The starting design is an antibody Fv modelled against a DZANK-type domain-containing protein from Chloroflexota. All structures and outcomes here are computed rather than measured, with each effect inferred by comparing predicted interfaces.

Target sequence: MQTCSRCNAQAQDYESECPRCHASLAEFSATAVALRRLQTNARVANVRVVAEANACPACQQVAGTYAKDQAPHLPVPGCSCPNGCCCFYEPMLTEIYP

Starting design: VH: QVQLVQSGAEVKKPGASVKVSCKASGYGFDLSAVHWVRQAPGQGLEWMGRIYFFDGSIKYAPRLQDRVTMTRDTSTSTVYMELSSLRSEDTAVYYCARGLLRGTPGMGVWGQGTTVTVSS VL: DVVMTQSPLSLPVTLGQPASISCKSSQSSVDYEDKNYFNWFQQRPGQSPRRLIYKVSNRDSGVPDRFSGSGSGTDFTLKISRVEAEDVGVYYCMQRIRALYTFGQGTRLEIK

Backbone model:
Amino acid sequence: MQTCSRCNAQAQDYESECPRCHASLAEFSATAVALRRLQTNARVANVRVVAEANACPACQQVAGTYAKDQAPHLPVPGCSCPNGCCCFYEPMLTEIYP
Amino acid sequence: QVQLVQSGAEVKKPGASVKVSCKASGYGFDLSAVHWVRQAPGQGLEWMGRIYFFDGSIKYAPRLQDRVTMTRDTSTSTVYMELSSLRSEDTAVYYCARGLLRGTPGMGVWGQGTTVTVSS
Amino acid sequence: DVVMTQSPLSLPVTLGQPASISCKSSQSSVDYEDKNYFNWFQQRPGQSPRRLIYKVSNRDSGVPDRFSGSGSGTDFTLKISRVEAEDVGVYYCMQRIRALYTFGQGTRLEIK
């Protein structure tokens, strides 16, 4: 499932536009916005894609740590999870805060 | 130094809801995960869920996911945990805790705790 | 479901003697980039929990060097080389596996 960051409507993984406000989900899905925020933050060195323990094979293959500009987009293409892709991004920082 | 300051003690009746706040002072939350953990009297620690502050993304403990809601307010560096349909078993001290993935991961800074008492 | 099993649950120790707390996880973390997301916490009477050890073996800031953590796979250990009076409290292990966090039941350390 994808969530539109502009209106919070839910969309299937295969939909390219929000069913309510028609925003591009490649740009305005919750995960797309989250990735952009991490990519533009200077303190973020890498981005980690986290798959749940019972994730499908496609999601497990994508899971890992990436340079922030090389992280794969979500939802994972070919995901066979019953409720769609459940992967998410986590920041990997360049420094420890006090 | 970051300090986490939680809202005050609550007394509630069964079926009500409670909303606990957790405010960061000093450095703030920024890219942190903020966790909620509760402890019933005489019992161990139970993880309830976490919210990432930067994007508001949430993961709930499966046992509580139907009753817990977490939100954040970026303008005040505050996170909230709301628990609905309260039962006597929800009587506990509720803690917020902050962590980062790299460096010092997982609940390195804790709030003082908020006592929630559910009684008829 | 991940289950974290601590032993012993009650640990009476003579001052100055060593103490050892075991934690066993029902599942192993397979997170490639992180050494196990496995932490130890101390809760002194009447206080909030305090992180002691993160990532299996790293002492948090201000934690005395008499505390050490070790382990891998599913078996983890917290050791205190010489127990002091201030060490009284309950000790919890915690692990993250695939976005879920689980605490052990706790081990009550007391001076006998």
């Amino acid at each position: 499932m994808q969530t539109c960051s502009r209106c919070n409507a839910q969309a299937q993984d295969y939909e390219s536009e929000c069913p309510r406000c028609h925003a591009s989900l490649a740009e305005f899905s919750a995960t797309a916005v989250a990735l952009r925020r991490l990519q533009t933050n200077a303190r973020v060195a890498n981005v980690r894609v986290v798959a749940e323990a019972n994730a499908c094979p496609a999601c497990q293959q994508v899971a890992g740590t990436y340079a922030k500009d090389q992280a794969p987009h979500l939802p994972v293409p070919g995901c066979s999870c019953p409720n769609g892709c459940c992967c998410f991004y986590e920041p990997m920082l360049t420094e420890i805060y006090p | 130094q970051v300090q986490l300051v939680q809202s005050g003690a609550e007394v509630k009746k069964p079926g009500a809801s409670v909303k606990v706040s957790c405010k960061a002072s000093g450095y703030g939350f920024d890219l942190s995960a903020v966790h909620w953990v509760r402890q019933a009297p005489g019992q161990g620690l139970e993880w309830m869920g976490r919210i990432y502050f930067f994007d508001g993304s949430i993961k709930y403990a499966p046992r509580l996911q139907d009753r817990v809601t977490m939100t954040r307010d970026t303008s005040t560096s505050t996170v909230y945990m709301e628990l609905s349909s309260l039962r006597s078993e929800d009587t506990a001290v509720y803690y917020c805790a902050r962590g980062l993935l790299r460096g010092t991961p997982g609940m390195g800074v804790w709030g003082q705790g908020t006592t929630v008492t559910v009684s008829s | 479901d991940v289950v974290m099993t601590q032993s012993p649950l009650s640990l009476p120790v003579t001052l100055g003697q060593p103490a050892s707390i075991s934690c066993k996880s029902s599942q192993s973390s397979v997170d490639y980039e992180d050494k196990n997301y496995f932490n130890w916490f101390q809760q002194r009477p009447g206080q909030s929990p305090r992180r002691l050890i993160y990532k299996v073996s790293n002492r948090d800031s201000g934690v005395p060097d008499r505390f050490s953590g070790s382990g891998s796979g599913t078996d983890f250990t917290l050791k205190i080389s010489r127990v002091e009076a201030e060490d009284v409290g309950v000790y919890y292990c915690m692990q993250r596996i695939r976005a879920l966090y689980t605490f052990g039941q706790g081990t009550r350390l007391e001076i006998k």

Numbering runs sequentially along each chain. Binder residues carry a VH or VL prefix, and unprefixed residues belong to the target.

VH F54 rests on the helical residues A34, R37 and L38, VH L31 on L93, and VL A99 on F88. Salt bridges join VH D30 to R43, VH K59 to E52, VL D34 to R48 and VL R96 to E90, which also hydrogen-bonds with VH Y52. Each mutant is made from and compared with the template, the best design so far.

## VH F54→L

In CDR-H2, VH F54 lies against A34, R37 and L38 and makes a backbone hydrogen bond with R37. Its mutation to leucine is computed to be unfavorable. The mutant cannot be placed reliably, so its contacts are unknown, but leucine may cover the helix less fully than the ring.

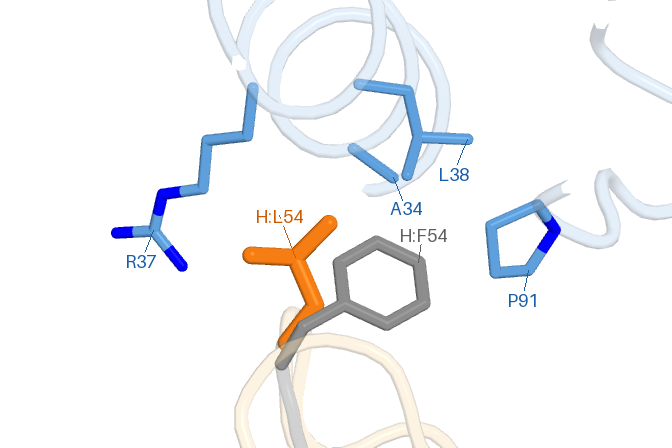
VH F54→L beside A34, R37, L38 and P91, with the old side chain gray, the new one orange and target residues blue. Dashes in these pictures mark polar contacts in a single prediction; only those that persist from model to model count as bonds in the text.

## VH L101→I

VH L101 in CDR-H3 has no persistent target contact. Isoleucine in its place comes out behind in the prediction. No dependable pose emerges, and contacts do not explain the result; branching nearer the backbone might alter the loop's shape.

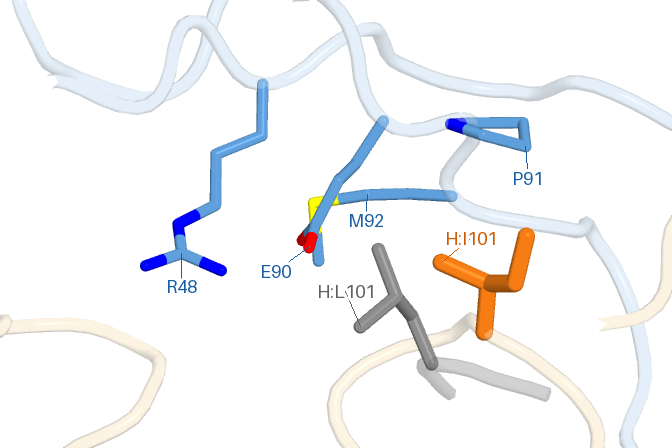
VH L101→I with R48, E90, P91 and M92.

## VH G103→D

Aspartate replaces VH G103, another CDR-H3 residue without a steady partner. The mutation is favored by the calculation and enters the template. The aspartate only grazes I96 and Y97, but the pose shifts and VL E33 comes to rest on G64. The benefit may therefore come from repositioning the Fv more than from the new side chain's own contacts.

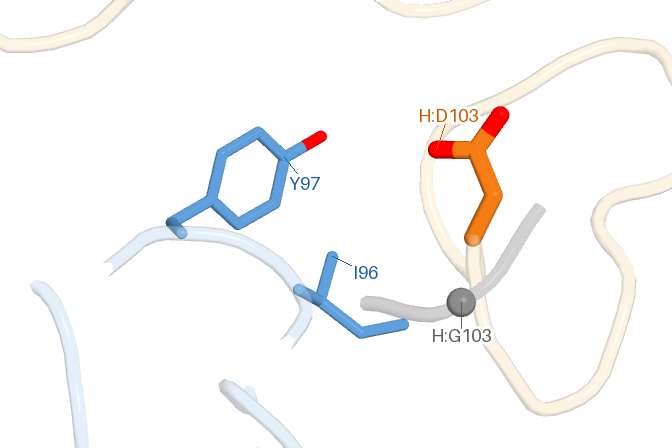
VH G103→D near I96 and Y97, with the old binder laid onto the new pose.

## VH F54→Q

VH F54, which now touches P91 as well as A34, R37 and L38, becomes glutamine. This mutant is strongly disfavored by the calculation, and its placement is uncertain. Together with the leucine result, this suggests that the patch prefers a broad nonpolar ring and is especially ill suited to a polar amide.

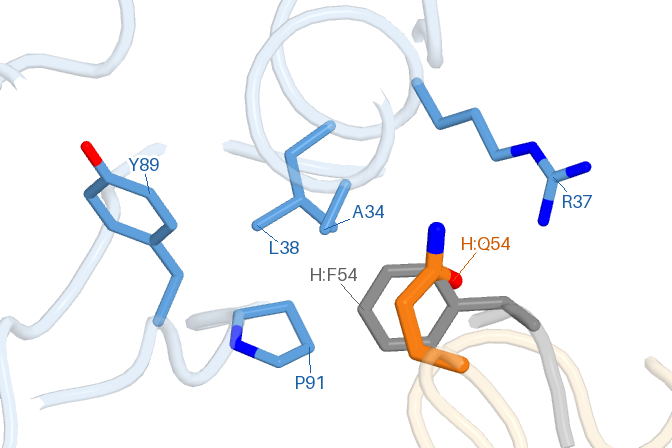
VH F54→Q with A34, R37, L38, Y89 and P91.

## VL E33→F

VL E33 in CDR-L1 sits against G64 and hydrogen-bonds to T65. Phenylalanine here is computed to be unfavorable. The ring meets R48, G64 and T65 but loses the hydrogen bond, so added packing apparently cannot replace a polar partner for T65.

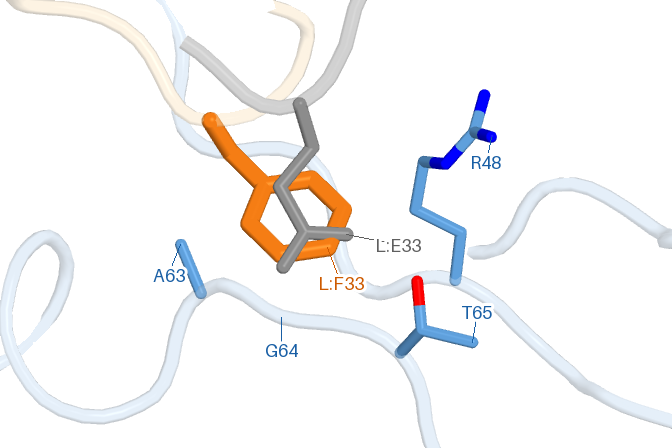
VL E33→F beside R48, A63, G64 and T65.

## VL A99→W

Tryptophan replaces VL A99, the small CDR-L3 residue lying against F88. The mutant comes out behind in the prediction. The indole leaves F88 and merely brushes E52, although VL E33 gains a salt bridge to R48. Tryptophan is probably too large for the space that alanine occupies.

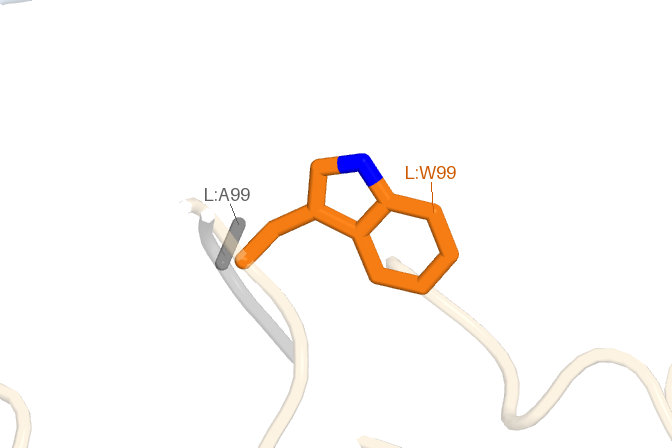
VL A99→W, with the old binder laid onto the new pose and no target residue close enough to draw.

## VH L31→Q

In the template, VH L31 of CDR-H1 lightly touches L38, N41, R43, V44, P91 and L93. Mutation to glutamine is computed to be highly unfavorable and yields no trustworthy pose. Leucine may fill a largely nonpolar hollow, where an amide would shed water with little compensation.

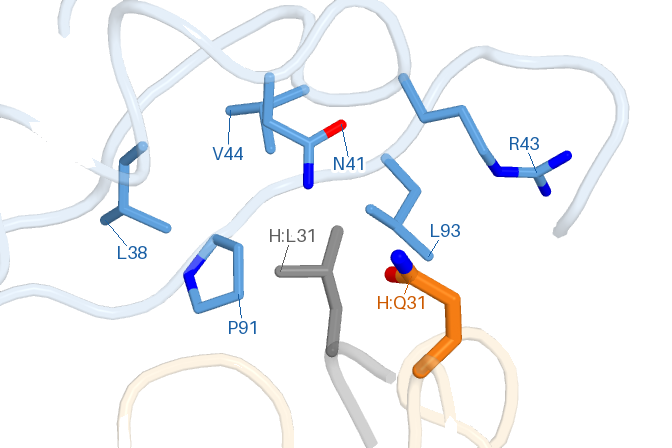
VH L31→Q among L38, N41, R43, V44, P91 and L93.

## VH R102→A

VH R102 in CDR-H3 forms a salt bridge with E95 and leans on I96. Trimming it to alanine is disfavored by the calculation. Alanine just reaches M92 and L93, while VH L100 gains packing on L93 and I96 and VH R98 hydrogen-bonds to the P98 backbone. These additions seem not to repay the loss of arginine's charge and reach.

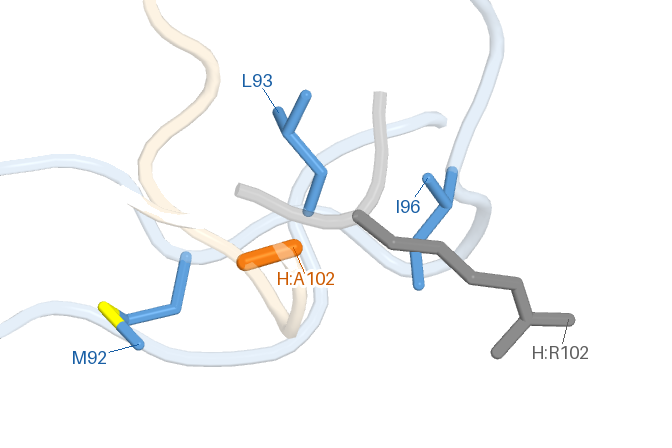
VH R102→A with M92, L93 and I96, the old binder superposed on the new pose.

## VH R102→W

The same arginine, partner to E95 and I96, is exchanged for tryptophan. This mutant also comes out behind in the prediction. The ring settles on R48 and M92 in a shifted pose. VH Y52 gains F88, but VL E33 leaves G64 and VL D34 loses its bridge to R48. Bulk appears to be no substitute for the charge pair with E95.

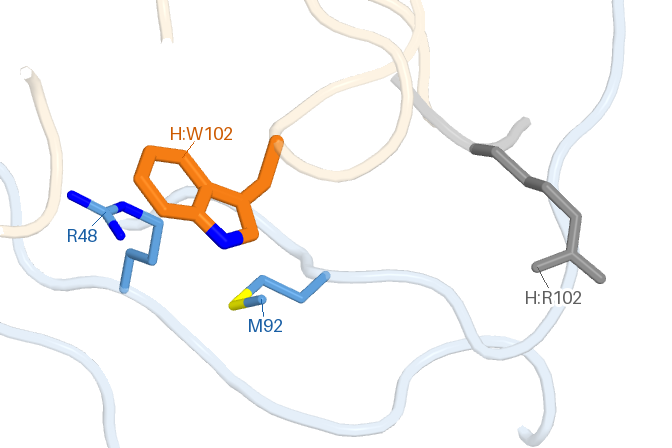
VH R102→W with R48 and M92, the old binder superposed on the new pose.

## VH L31→Y

Tyrosine takes the place of VH L31, which is loosely surrounded by L38, V44, P91, L93 and their neighbors. The mutant comes out far behind in the prediction and cannot be positioned with confidence. Since glutamine fares similarly, the site probably calls for a side chain that is both nonpolar and moderate in size.

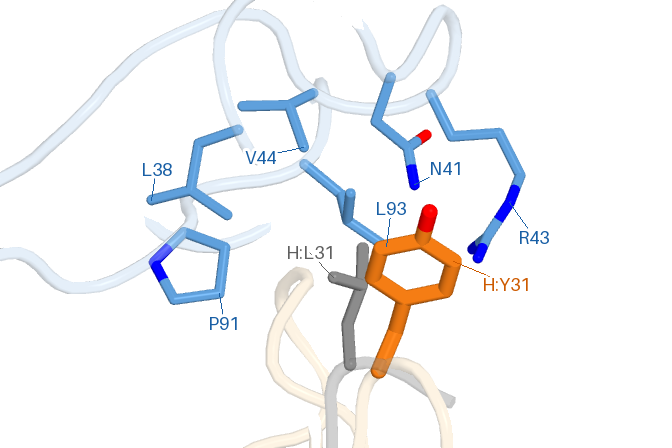
VH L31→Y laid onto the template's pose, among L38, N41, R43, V44, P91 and L93.

## VH T104→W

VH T104 in CDR-H3 rests on L93. Its mutation to tryptophan is computed to be unfavorable. The new residue finds no lasting contact, and VL E33 loses its hydrogen bond to T65, though VH Y52 picks up F88. A compact side chain likely fits against L93 where an indole cannot.

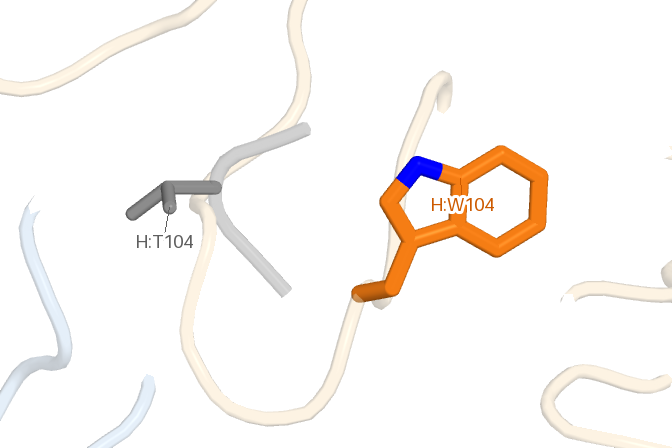
VH T104→W, with the old binder laid onto the new pose and no target residue near enough to show.

## VL R96→N

VL R96 in CDR-L3 pairs with E90 but also lies near the positive charge of R48. Neutral asparagine is disfavored by the calculation. It makes a backbone hydrogen bond with R48, the pose moves, and VL R98 bonds to Q60. However, VH D55 leaves A34 and VL D34 no longer pairs with R48. The bridge to E90 seems to matter more than relief from repulsion.

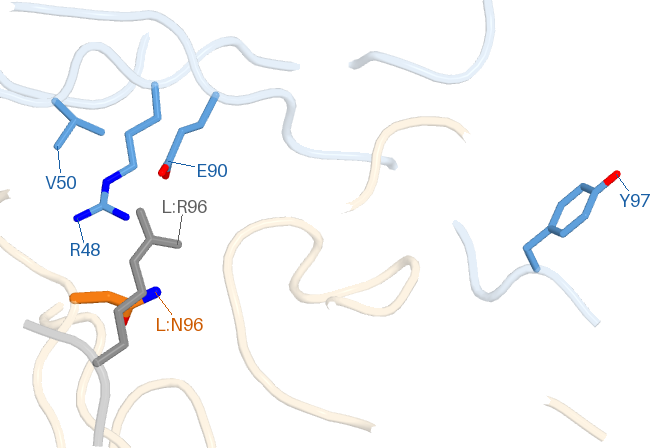
VL R96→N with R48, V50, E90 and Y97.

## VL Y37→V

VL Y37 of CDR-L1, which lies against Y97 in the template, is shortened to valine. The mutant comes out behind in the prediction. Valine only skims R48, and both the VL E33 contact with G64 and the VL D34 bridge to R48 disappear. The ring may help hold this whole loop against the target.

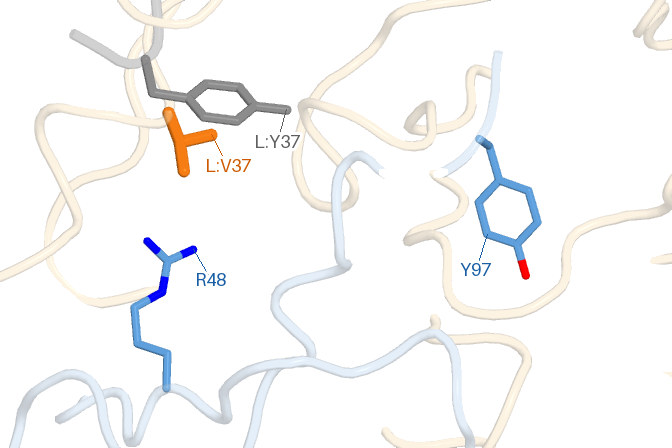
VL Y37→V near R48 and Y97.

## VL R96→S

Serine replaces VL R96, removing the charge beside E90 and R48. The mutation is computed to be unfavorable. Again a backbone hydrogen bond to R48 forms and the pose shifts. New contacts, including VH R50 on F88, come as VH D55 loses A34 and VL E33 loses G64 and T65. Both replacements suggest that the bridge to E90 helps orient the Fv.

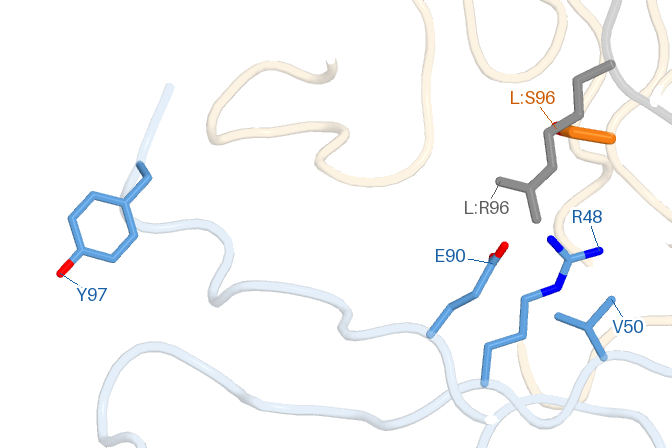
VL R96→S with R48, V50, E90 and Y97.

## VH S57→N

VH S57 in CDR-H2 makes no consistent contact. The asparagine mutant comes out ahead in the prediction and becomes the template. The longer side chain reaches F88, and the gain plausibly comes from covering more of that aromatic ring.

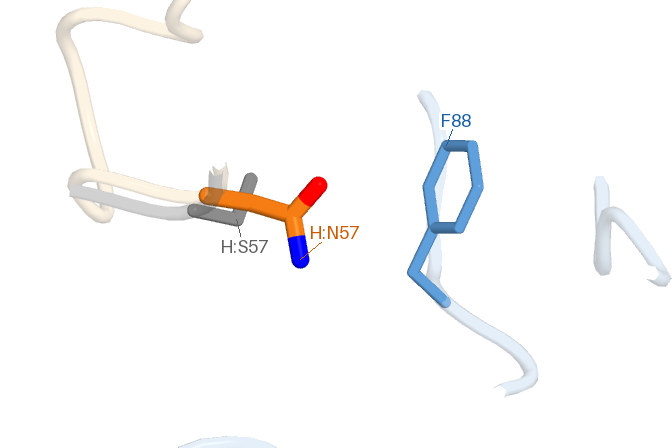
VH S57→N beside F88.

## VH D55→S

VH D55, also in CDR-H2, presses against A34. Mutation to serine is favored by the calculation and is carried forward. Serine touches A30 and A34 only lightly, while VH Y52 gains F88, VL D31 forms a salt bridge with R48, and VL Y32 hydrogen-bonds to the V49 backbone. Removing a carboxylate from a nonpolar helix face may let both chains seat better.

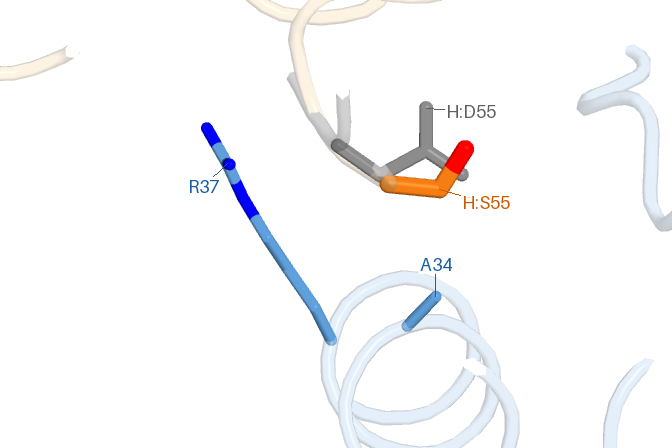
VH D55→S near A34 and R37.

## VH T104→V

VH T104, still against L93, becomes the similarly shaped valine. The mutation is computed to be about neutral, so the template keeps threonine. Valine contacts both P91 and L93. Set beside the tryptophan mutant, this suggests that compact shape matters more here than the hydroxyl.

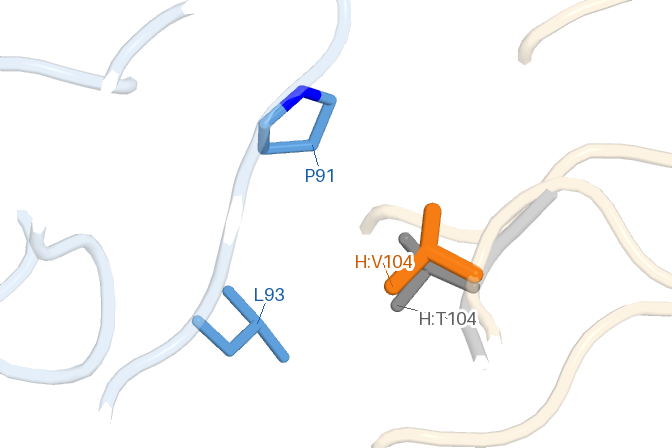
VH T104→V with P91 and L93.

## The resulting design and the target's preferences

The best design combines VH G103→D, VH S57→N and VH D55→S. It comes out far ahead of the start in the prediction, with a confidently modelled interface.

Final design: VH: QVQLVQSGAEVKKPGASVKVSCKASGYGFDLSAVHWVRQAPGQGLEWMGRIYFFSGNIKYAPRLQDRVTMTRDTSTSTVYMELSSLRSEDTAVYYCARGLLRDTPGMGVWGQGTTVTVSS VL: DVVMTQSPLSLPVTLGQPASISCKSSQSSVDYEDKNYFNWFQQRPGQSPRRLIYKVSNRDSGVPDRFSGSGSGTDFTLKISRVEAEDVGVYYCMQRIRALYTFGQGTRLEIK

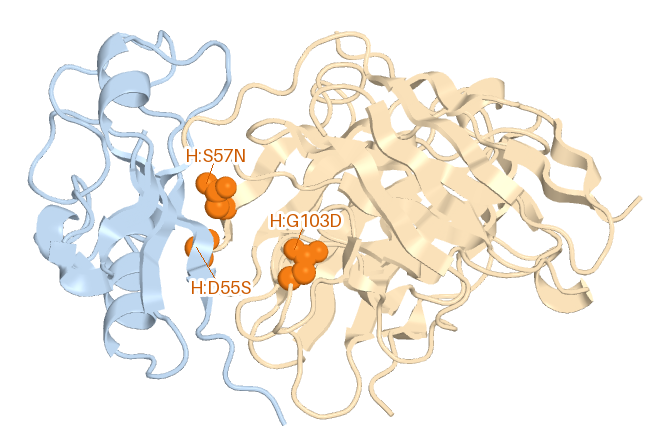
The final complex, with the target pale blue, the binder pale orange and side chains that differ from the start as orange spheres.

The predictions favor nonpolar cover for L38 and P91, provided by an aromatic ring at VH 54 and a medium aliphatic side chain at VH 31. The largest setbacks occur at these positions. Nearby, they favor small, uncharged serine at VH 55, a compact residue at VH 104 against L93, and asparagine at VH 57 with alanine at VL 99 around F88. Aspartate at VH 103 is preferred to glycine, perhaps through its effect on the pose.

The favored polar contacts are arginine at VL 96 against E90 and glutamate at VL 33 against T65 and R48, with VL D31 and VL Y37 also engaging R48. The calculation further supports keeping VH L101 and VH R102, although the latter is not among the final contacts. It disfavors polar groups at VH 31 and VH 54, tryptophan in place of small packing residues, and shortening VL Y37 or VL R96.